The target, a DUF2188 domain-containing protein from Enterobacterales: MAKPLKKFTVVLNTDRGYYDFQVKAKDHHDAQIAAKENFGHGECDDEDWNASTAVVIVGWPEIWMGD

The starting antibody Fv: VH: QVQLVQSGAEVKKPGASVKVSCKASGYIFTWHKINWMRQAPGQGLEWMGWIKPRKGKPTYADKFQGRVTFTLDTSISTAYMELSRLRSDDTAVYYCARGHRYGASYNKSYWGQGTLVTVSS VL: DVVMTQSPLSLPVTLGQPASISCRSSQSVSSSEYIEPLHWYLQKPGQSPQLLIYLVYIRASGVPDRFSGSGSGTDFTLKISRVEAEDVGVYYCMQTVKPPLTFGQGTKLEIK

Here is the predicted structure of the unmutated complex.
Amino acid sequence: MAKPLKKFTVVLNTDRGYYDFQVKAKDHHDAQIAAKENFGHGECDDEDWNASTAVVIVGWPEIWMGD
Amino acid sequence: QVQLVQSGAEVKKPGASVKVSCKASGYIFTWHKINWMRQAPGQGLEWMGWIKPRKGKPTYADKFQGRVTFTLDTSISTAYMELSRLRSDDTAVYYCARGHRYGASYNKSYWGQGTLVTVSS
Amino acid sequence: DVVMTQSPLSLPVTLGQPASISCRSSQSVSSSEYIEPLHWYLQKPGQSPQLLIYLVYIRASGVPDRFSGSGSGTDFTLKISRVEAEDVGVYYCMQTVKPPLTFGQGTKLEIK
């Protein structure tokens, strides 16, 4: 039986700074995968970019990130 | 405050070329690709291609391959679109737009104001 | 190429009533189990397009919560729970799964 998707906010530390992603995933492991895939399709060139997970937050809270 | 400001309207004859500029400000120019779209009067949006400013690498939609050239001047944070061998059906408003961000903190799109190019005999 | 097909193309709506716009893609717009790069734009009269919804259901900054998106695979929907005068314009869905990036034909929303 398929688990319902949950809301997560994933903050990635990337070559171009910190990015936060609102995703829906089964769990926090998959949330990180979804965020990294989102980053790969988004603003980066997909070349030589690196991203690592800084934090996973349950839900989609309003957050502010410094420059 | 991210802003894309395009060059002014142009009137051209068939067979000529046009070069539209798009000056970016308010962000790190080399971090985002620039898309080019157009919209013929009363019609929908059509993607022409993008250019990645970090390496200056363009991608063109097949329809425009061979007629369109995207270039950059990173020293003034400006992108250019040149369309050659103009036809009357190239009459449109041309837009530049910064590549879409998908992060929650960066969830706005930024489009230039548009440049009307009229091609008439 | 991924063809995006919207319906309806013309949508007259009474103020305060709901509106719904369908977008269907010729191919799946899923890039992975979790990522569907399907977006909605509004072009108000005389303006450049502006983002409403990205990644199917996430509202862009400043977009009222009366706008919502849903769907998956090839079938997507934009809903407006109560139409206001400021909602007039042309709505486009757009896919960014793969080049060429493609838009739906547009849905013109008008009052009355």
């Amino acid at each position: 039986m398929a688990k319902p998707l949950k809301k997560f906010t994933v903050v990635l530390n990337t070559d171009r700074g910190y990015y936060d992603f609102q995703v829906k995933a089964k769990d926090h492991h998959d949330a990180q995968i979804a965020a990294k895939e989102n980053f790969g399709h988004g603003e980066c060139d997909d070349e030589d970019w690196n991203a690592s997970t800084a934090v996973v937050i349950v839900g989609w809270p309003e957050i502010w990130m410094g420059d | 405050q991210v802003q894309l400001v395009q060059s002014g309207a142009e009137v051209k004859k068939p067979g000529a070329s046009v070069k539209v500029s798009c000056k970016a400000s308010g962000y790190i120019f080399t971090w985002h690709k620039i898309n080019w779209m157009r919209q013929a009067p009363g019609q929908g949006l059509e993607w022409m291609g993008w250019i990645k400013p970090r390496k200056g690498k363009p991608t063109y939609a097949d329809k425009f391959q061979g007629r369109v050239t995207f270039t950059l001047d990173t020293s003034i944070s400006t992108a250019y679109m040149e369309l050659s061998r103009l036809r009357s059906d190239d009459t449109a408003v041309y837009y530049c737009a910064r590549g879409h961000r998908y992060g929650a903190s960066y969830n706005k799109s930024y489009w230039g104001q548009g440049t009307l190019v009229t091609v008439s005999s | 190429d991924v063809v995006m097909t919207q319906s309806p193309l013309s949508l007259p709506v009474t103020l305060g009533q709901p509106a719904s716009i369908s977008c269907r893609s010729s191919q799946s717009v899923s890039s992975s189990e979790y990522i569907e790069p399907l977006h909605w734009y509004l072009q108000k009269p005389g303006q450049s397009p502006q983002l409403l919804i990205y990644l199917v259901y996430i509202r862009a900054s400043g977009v009222p919560d009366r706008f919502s998106g849903s769907g998956s695979g090839t079938d997507f929907t934009l809903k407006i729970s109560r139409v206001e005068a400021e909602d007039v314009g042309v709505y486009y869905c757009m896919q960014t799964v793969k080049p060429p990036l493609t838009f739906g034909q547009g849905t013109k929303l008008e009052i009355k």

The site spans strand residues between Tyr18 and Ala25, a helical face between Asp30 and His41, and an acidic loop running through Glu43 to Asp48. Binder residues are marked VH or VL and numbered sequentially along each chain; unmarked residues are the target's. All structures and binding effects here are computed, not measured. The reference is the best design so far.

## Trial 1: VH Trp31→Tyr

This CDR-H1 tryptophan rests against Arg16. The tyrosine variant is predicted to engage the target about as strongly as the reference, so the starting design stays. Tyrosine keeps the contact, suggesting that either ring suits the arginine.

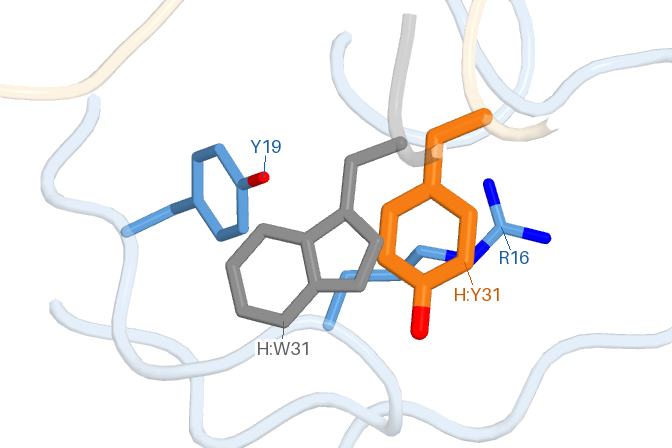
VH Trp31→Tyr near Arg16 and Tyr19, with the old side chain gray, the new one orange and target residues blue. Throughout, dashed lines are the polar contacts of just the one model drawn; the text follows the consensus of the predictions, so the two can differ.

## Trial 2: VL Tyr34→Val

This CDR-L1 tyrosine lies against Lys24, Ala25, Asp30 and Ala34 and hydrogen-bonds to Asp30. The mutation's computed effect is to reduce binding, and it is dropped. The variant cannot be placed reliably, but a short, nonpolar valine plausibly sacrifices both reach and the hydrogen bond.

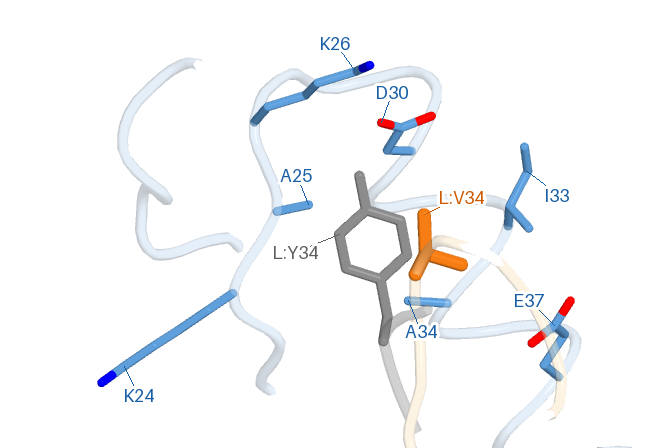
VL Tyr34→Val near Lys24, Ala25, Asp30 and Ala34.

## Trial 3: VH Ser105→Tyr

This CDR-H3 serine hydrogen-bonds to Asp20 through backbone and side chain. Carrying tyrosine, the Fv is expected to bind much like the reference, which stays. The tyrosine contacts and hydrogen-bonds to Trp64, perhaps offsetting the losses: VH positions 104 and 105 no longer bond to Asp20, and VH Tyr106 leaves Tyr19.

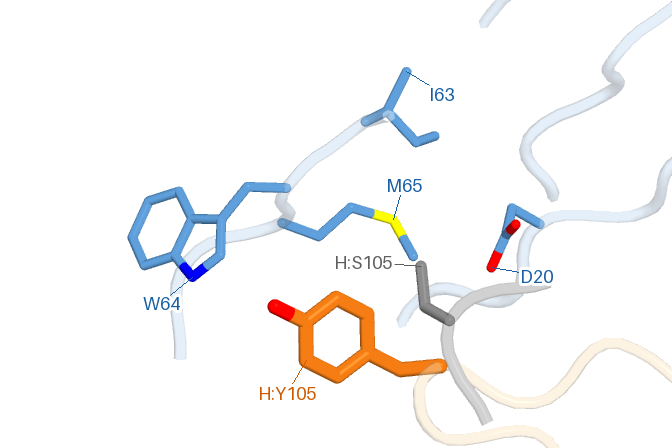
VH Ser105→Tyr near Asp20 and Trp64.

## Trial 4: VH His100→Gln and VH Tyr106→Met

In CDR-H3, the histidine's backbone hydrogen-bonds to Glu43, while the tyrosine touches Tyr19. By prediction, the variant should bind about as well as the reference, and neither mutation is kept. Glutamine retains the bond and adds one between backbones, and methionine still meets Tyr19, so neither original side chain seems essential.

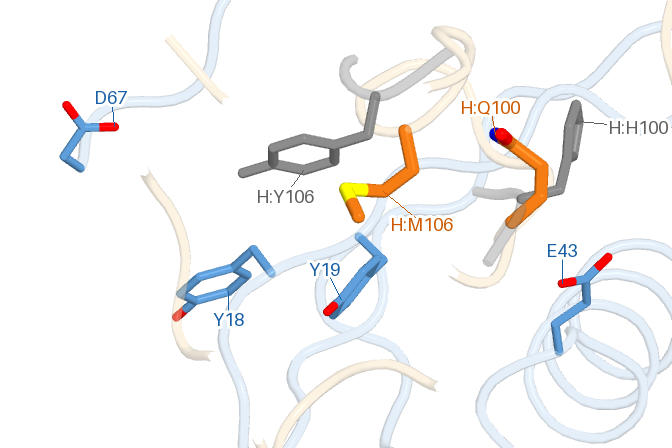
VH His100→Gln and VH Tyr106→Met with Tyr19 and Glu43.

## Trial 5: VH Arg54→Met

This CDR-H2 arginine sits near Arg16, another positive charge. The methionine variant is modelled as an equally effective binder, leaving the reference unchanged. Methionine only grazes Arg16, and VH Lys52 gains a salt bridge to Asp46. The repulsion apparently costs little.

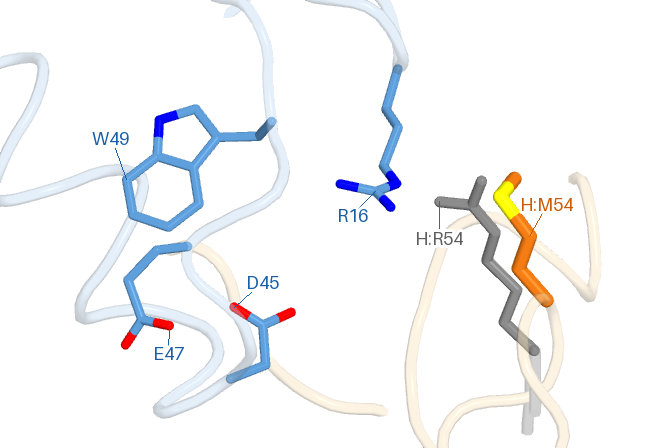
VH Arg54→Met near Arg16, Asp45 and Glu47.

## Trial 6: VL Tyr57→Glu and VL Ile58→Leu

In CDR-L2, the tyrosine lies against Lys24 and Trp60, and the isoleucine against Gln22. The variant's predicted grip is far tighter than before, and it becomes the reference.

Glutamate forms a salt bridge with Lys24, while leucine reaches both Gln22 and Trp60. Elsewhere, VH Tyr106 loses Tyr19. The pair plausibly gives the lysine an opposite charge while keeping a nonpolar partner for the tryptophan, although neither mutation can be credited alone.

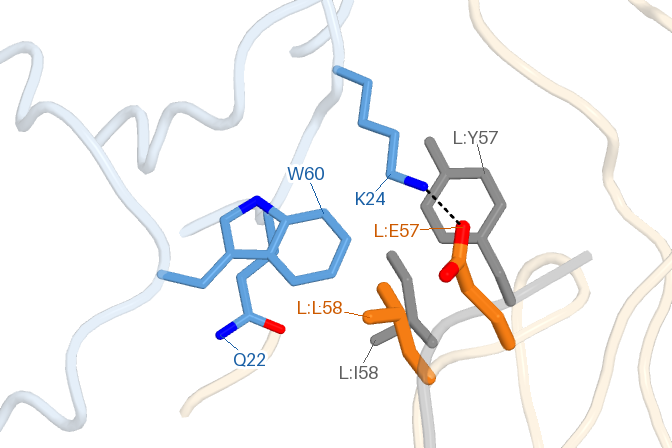
VL Tyr57→Glu and VL Ile58→Leu with Gln22, Lys24 and Trp60.

## Trial 7: VL Ser32→Asn

This CDR-L1 serine hydrogen-bonds to Glu37 on the helical face. The asparagine variant is predicted to engage the target less strongly than the reference and is set aside. Asparagine also bonds to Glu37, and VH Tyr106 regains Tyr19, so the contacts do not explain the loss.

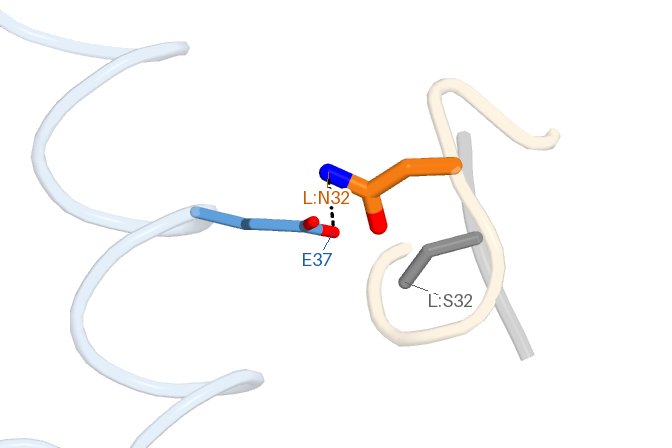
VL Ser32→Asn beside Glu37.

## Trial 8: VH Ser105→Gly

The serine holds Asp20 through its hydroxyl and backbone. What glycine does to predicted binding is reduce it, so serine stays. Glycine scarcely meets Asp20, though VH Tyr106 returns to Tyr19. Unlike tyrosine at this position, glycine finds no new partner, which may leave the lost bonds uncompensated.

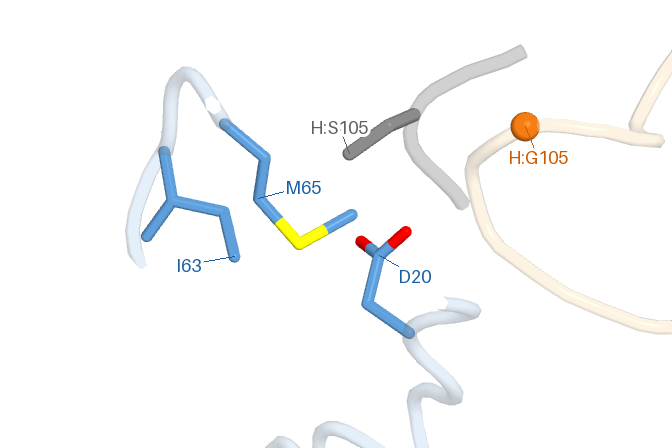
VH Ser105→Gly near Asp20, Ile63 and Met65.

## Trial 9: VH Trp31→Gly

In the current reference, the tryptophan covers Arg16 and Gly17. With glycine, the Fv is expected to be a weaker binder, and the mutation is dropped. Only glancing contacts with Arg16 and Cys44 are left here, although VH Tyr106 recovers Tyr19. Since tyrosine is tolerated, the likely loss is a broad ring against the arginine.

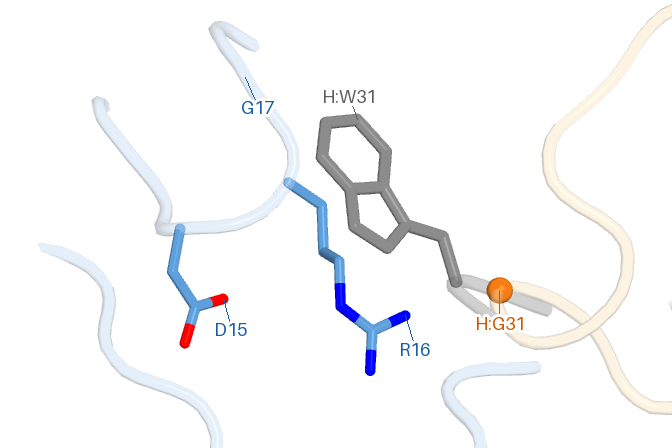
VH Trp31→Gly near Asp15, Arg16 and Gly17.

## Trial 10: VH Arg101→Phe

This CDR-H3 arginine contacts Tyr19, Phe39 and Cys44, hydrogen-bonds to the Phe39 backbone and pairs with Asp46, but lies near the like-charged Arg16. As modelled, the variant should bind about as well as the reference, which stands.

Phenylalanine touches Tyr19 and Glu43, and its backbone bonds to Glu43. VH Trp31 gains a backbone bond to Arg16, while VH Lys33 loses Glu43. These changes may roughly cancel.

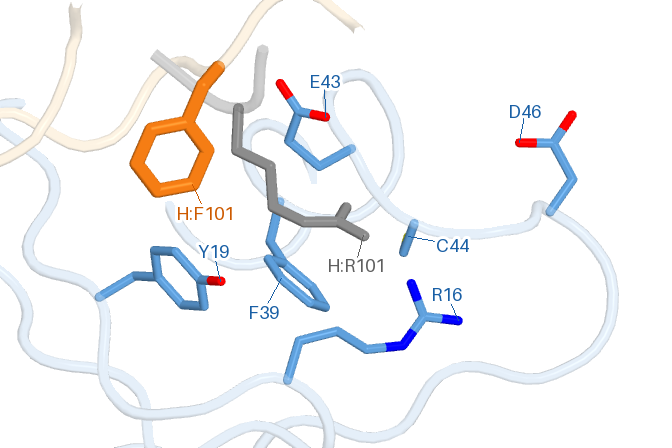
VH Arg101→Phe among Arg16, Tyr19, Phe39, Glu43 and Asp46.

## Trial 11: VH Arg101→Lys and VL Leu55→Ile

The arginine has the contacts just described, and the CDR-L2 leucine only brushes Asn38. This variant is computed to be about as effective a binder as the reference and is not kept. Lysine still lies against Tyr19, Phe39 and Cys44, and isoleucine remains marginal. Arginine's polar bonds disappear along with its repulsion from Arg16, possibly an even trade.

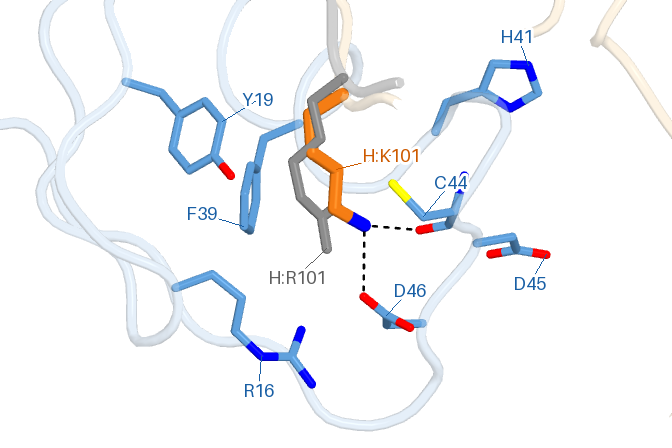
VH Arg101→Lys among Tyr19, Phe39 and Cys44.

## Trial 12: VH Gly103→Phe

This CDR-H3 glycine makes faint contact with the strand at Asp20 and Phe21. The variant's modelled grip is looser than before, so the reference stays. Phenylalanine finds no stable partner, VH Ala104 leaves Gln22, and VH Ser105 loses its backbone bond to Asp20. VH Arg101 also parts from Arg16. The ring is probably too bulky and displaces the loop.

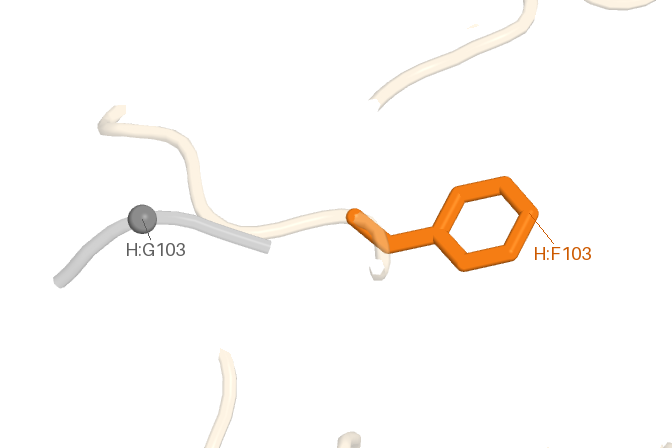
VH Gly103→Phe, with the old binder overlaid on the new pose and no target residue near enough to draw.

## Trial 13: VH Gly103→Ser

The same glycine, skimming Asp20 and Phe21, now becomes serine. This variant is predicted to engage the target more strongly than the reference and replaces it. Serine nestles against Tyr19 and Phe21, and VH Tyr106 regains Tyr19. There appears to be a gap that a small side chain fills and a large one overfills.

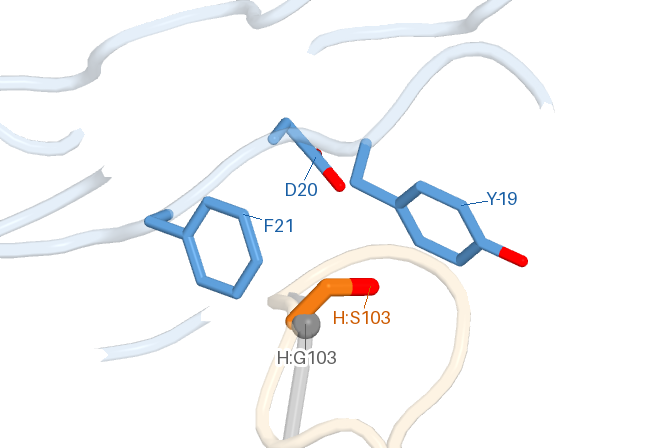
VH Gly103→Ser near Tyr19, Asp20 and Phe21.

## Trial 14: VL Ser32→Phe and VL Tyr34→Asn

The serine hydrogen-bonds to Glu37. The tyrosine spans Leu5, Lys24, Ala25, Asp30 and Ala34, bonding to Asp30. Together, the mutations greatly reduce computed binding, and both are discarded.

Phenylalanine lies on Ile33, Ala34 and Glu37 without the hydrogen bond. Asparagine reaches only Lys24, bonding to its backbone, and VH Arg101 moves away from Arg16. Losing the tyrosine probably hurts, as in trial 2, but either mutation may contribute.

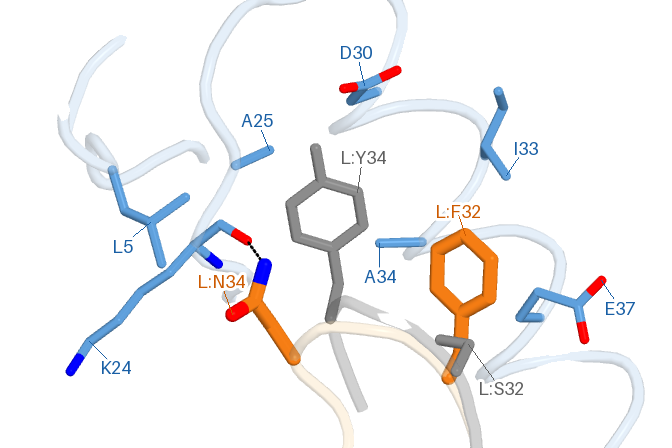
VL Ser32→Phe and VL Tyr34→Asn with Lys24, Asp30, Ala34 and Glu37.

## Trial 15: VH Trp31→Tyr

This mutation recurs on the current reference, where tryptophan still leans on Arg16. Carrying tyrosine, the Fv is expected to bind about the same, and tryptophan stays. The Arg16 contact persists, again suggesting that the smaller ring suffices.

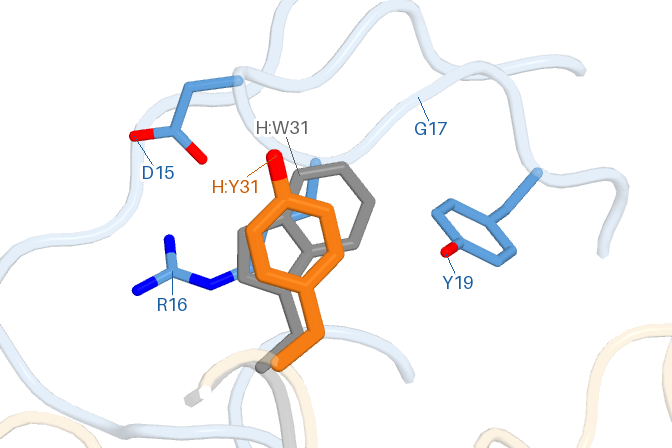
VH Trp31→Tyr near Arg16, Gly17 and Tyr19.

## Trial 16: VL Ser31→Leu

This CDR-L1 serine hardly reaches His41. By prediction, the leucine variant should bind more tightly than the reference, and it is carried forward. Leucine settles against Glu37 and His41, the backbones of VL Thr96 and VL Val97 hydrogen-bond to His41, and VH Lys52 gains a salt bridge with Glu47. The larger nonpolar side chain may cover the helix better and help seat His41 against CDR-L3.

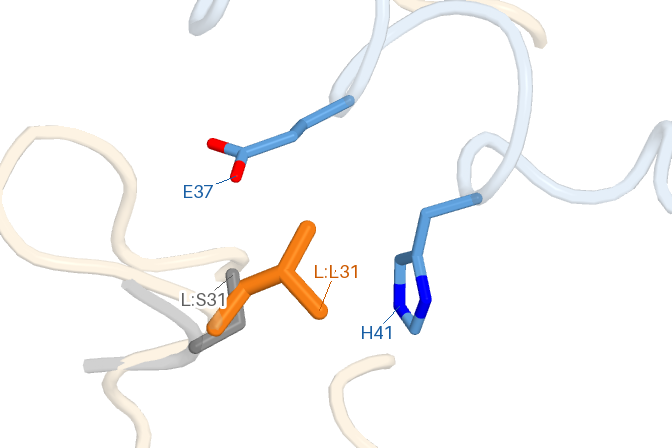
VL Ser31→Leu beside Glu37 and His41.

## The resulting design

The best design overall: VH: QVQLVQSGAEVKKPGASVKVSCKASGYIFTWHKINWMRQAPGQGLEWMGWIKPRKGKPTYADKFQGRVTFTLDTSISTAYMELSRLRSDDTAVYYCARGHRYSASYNKSYWGQGTLVTVSS VL: DVVMTQSPLSLPVTLGQPASISCRSSQSVSLSEYIEPLHWYLQKPGQSPQLLIYLVELRASGVPDRFSGSGSGTDFTLKISRVEAEDVGVYYCMQTVKPPLTFGQGTKLEIK

It carries VH Gly103→Ser with VL Ser31→Leu, VL Tyr57→Glu and VL Ile58→Leu, and is predicted to bind far better than the start, with a confidently modelled interface.

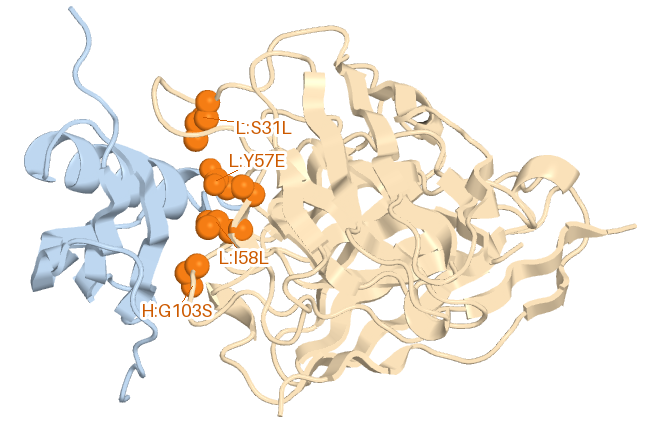
The whole final complex, with the target pale blue, the binder pale orange and side chains that differ from the start as orange spheres.

## What this target wants

On VL, the predictions favor glutamate at 57 together with leucine at 58, facing Lys24, Gln22 and Trp60. Along the helical face they favor nonpolar VL Leu31 against His41, small VL Ser32 bonding to Glu37, and the ring and hydroxyl of VL Tyr34 at Asp30.

On VH, they favor an aromatic residue at 31 over Arg16, a small serine at 103 against Tyr19 and Phe21, and a hydrogen-bonding side chain at 105. VH positions 54, 100, 101 and 106 tolerate the substitutions tried.

The predictions argue against glycine at VH 31 or 105, a bulky ring at VH 103, enlarging VL Ser32 and shrinking VL Tyr34.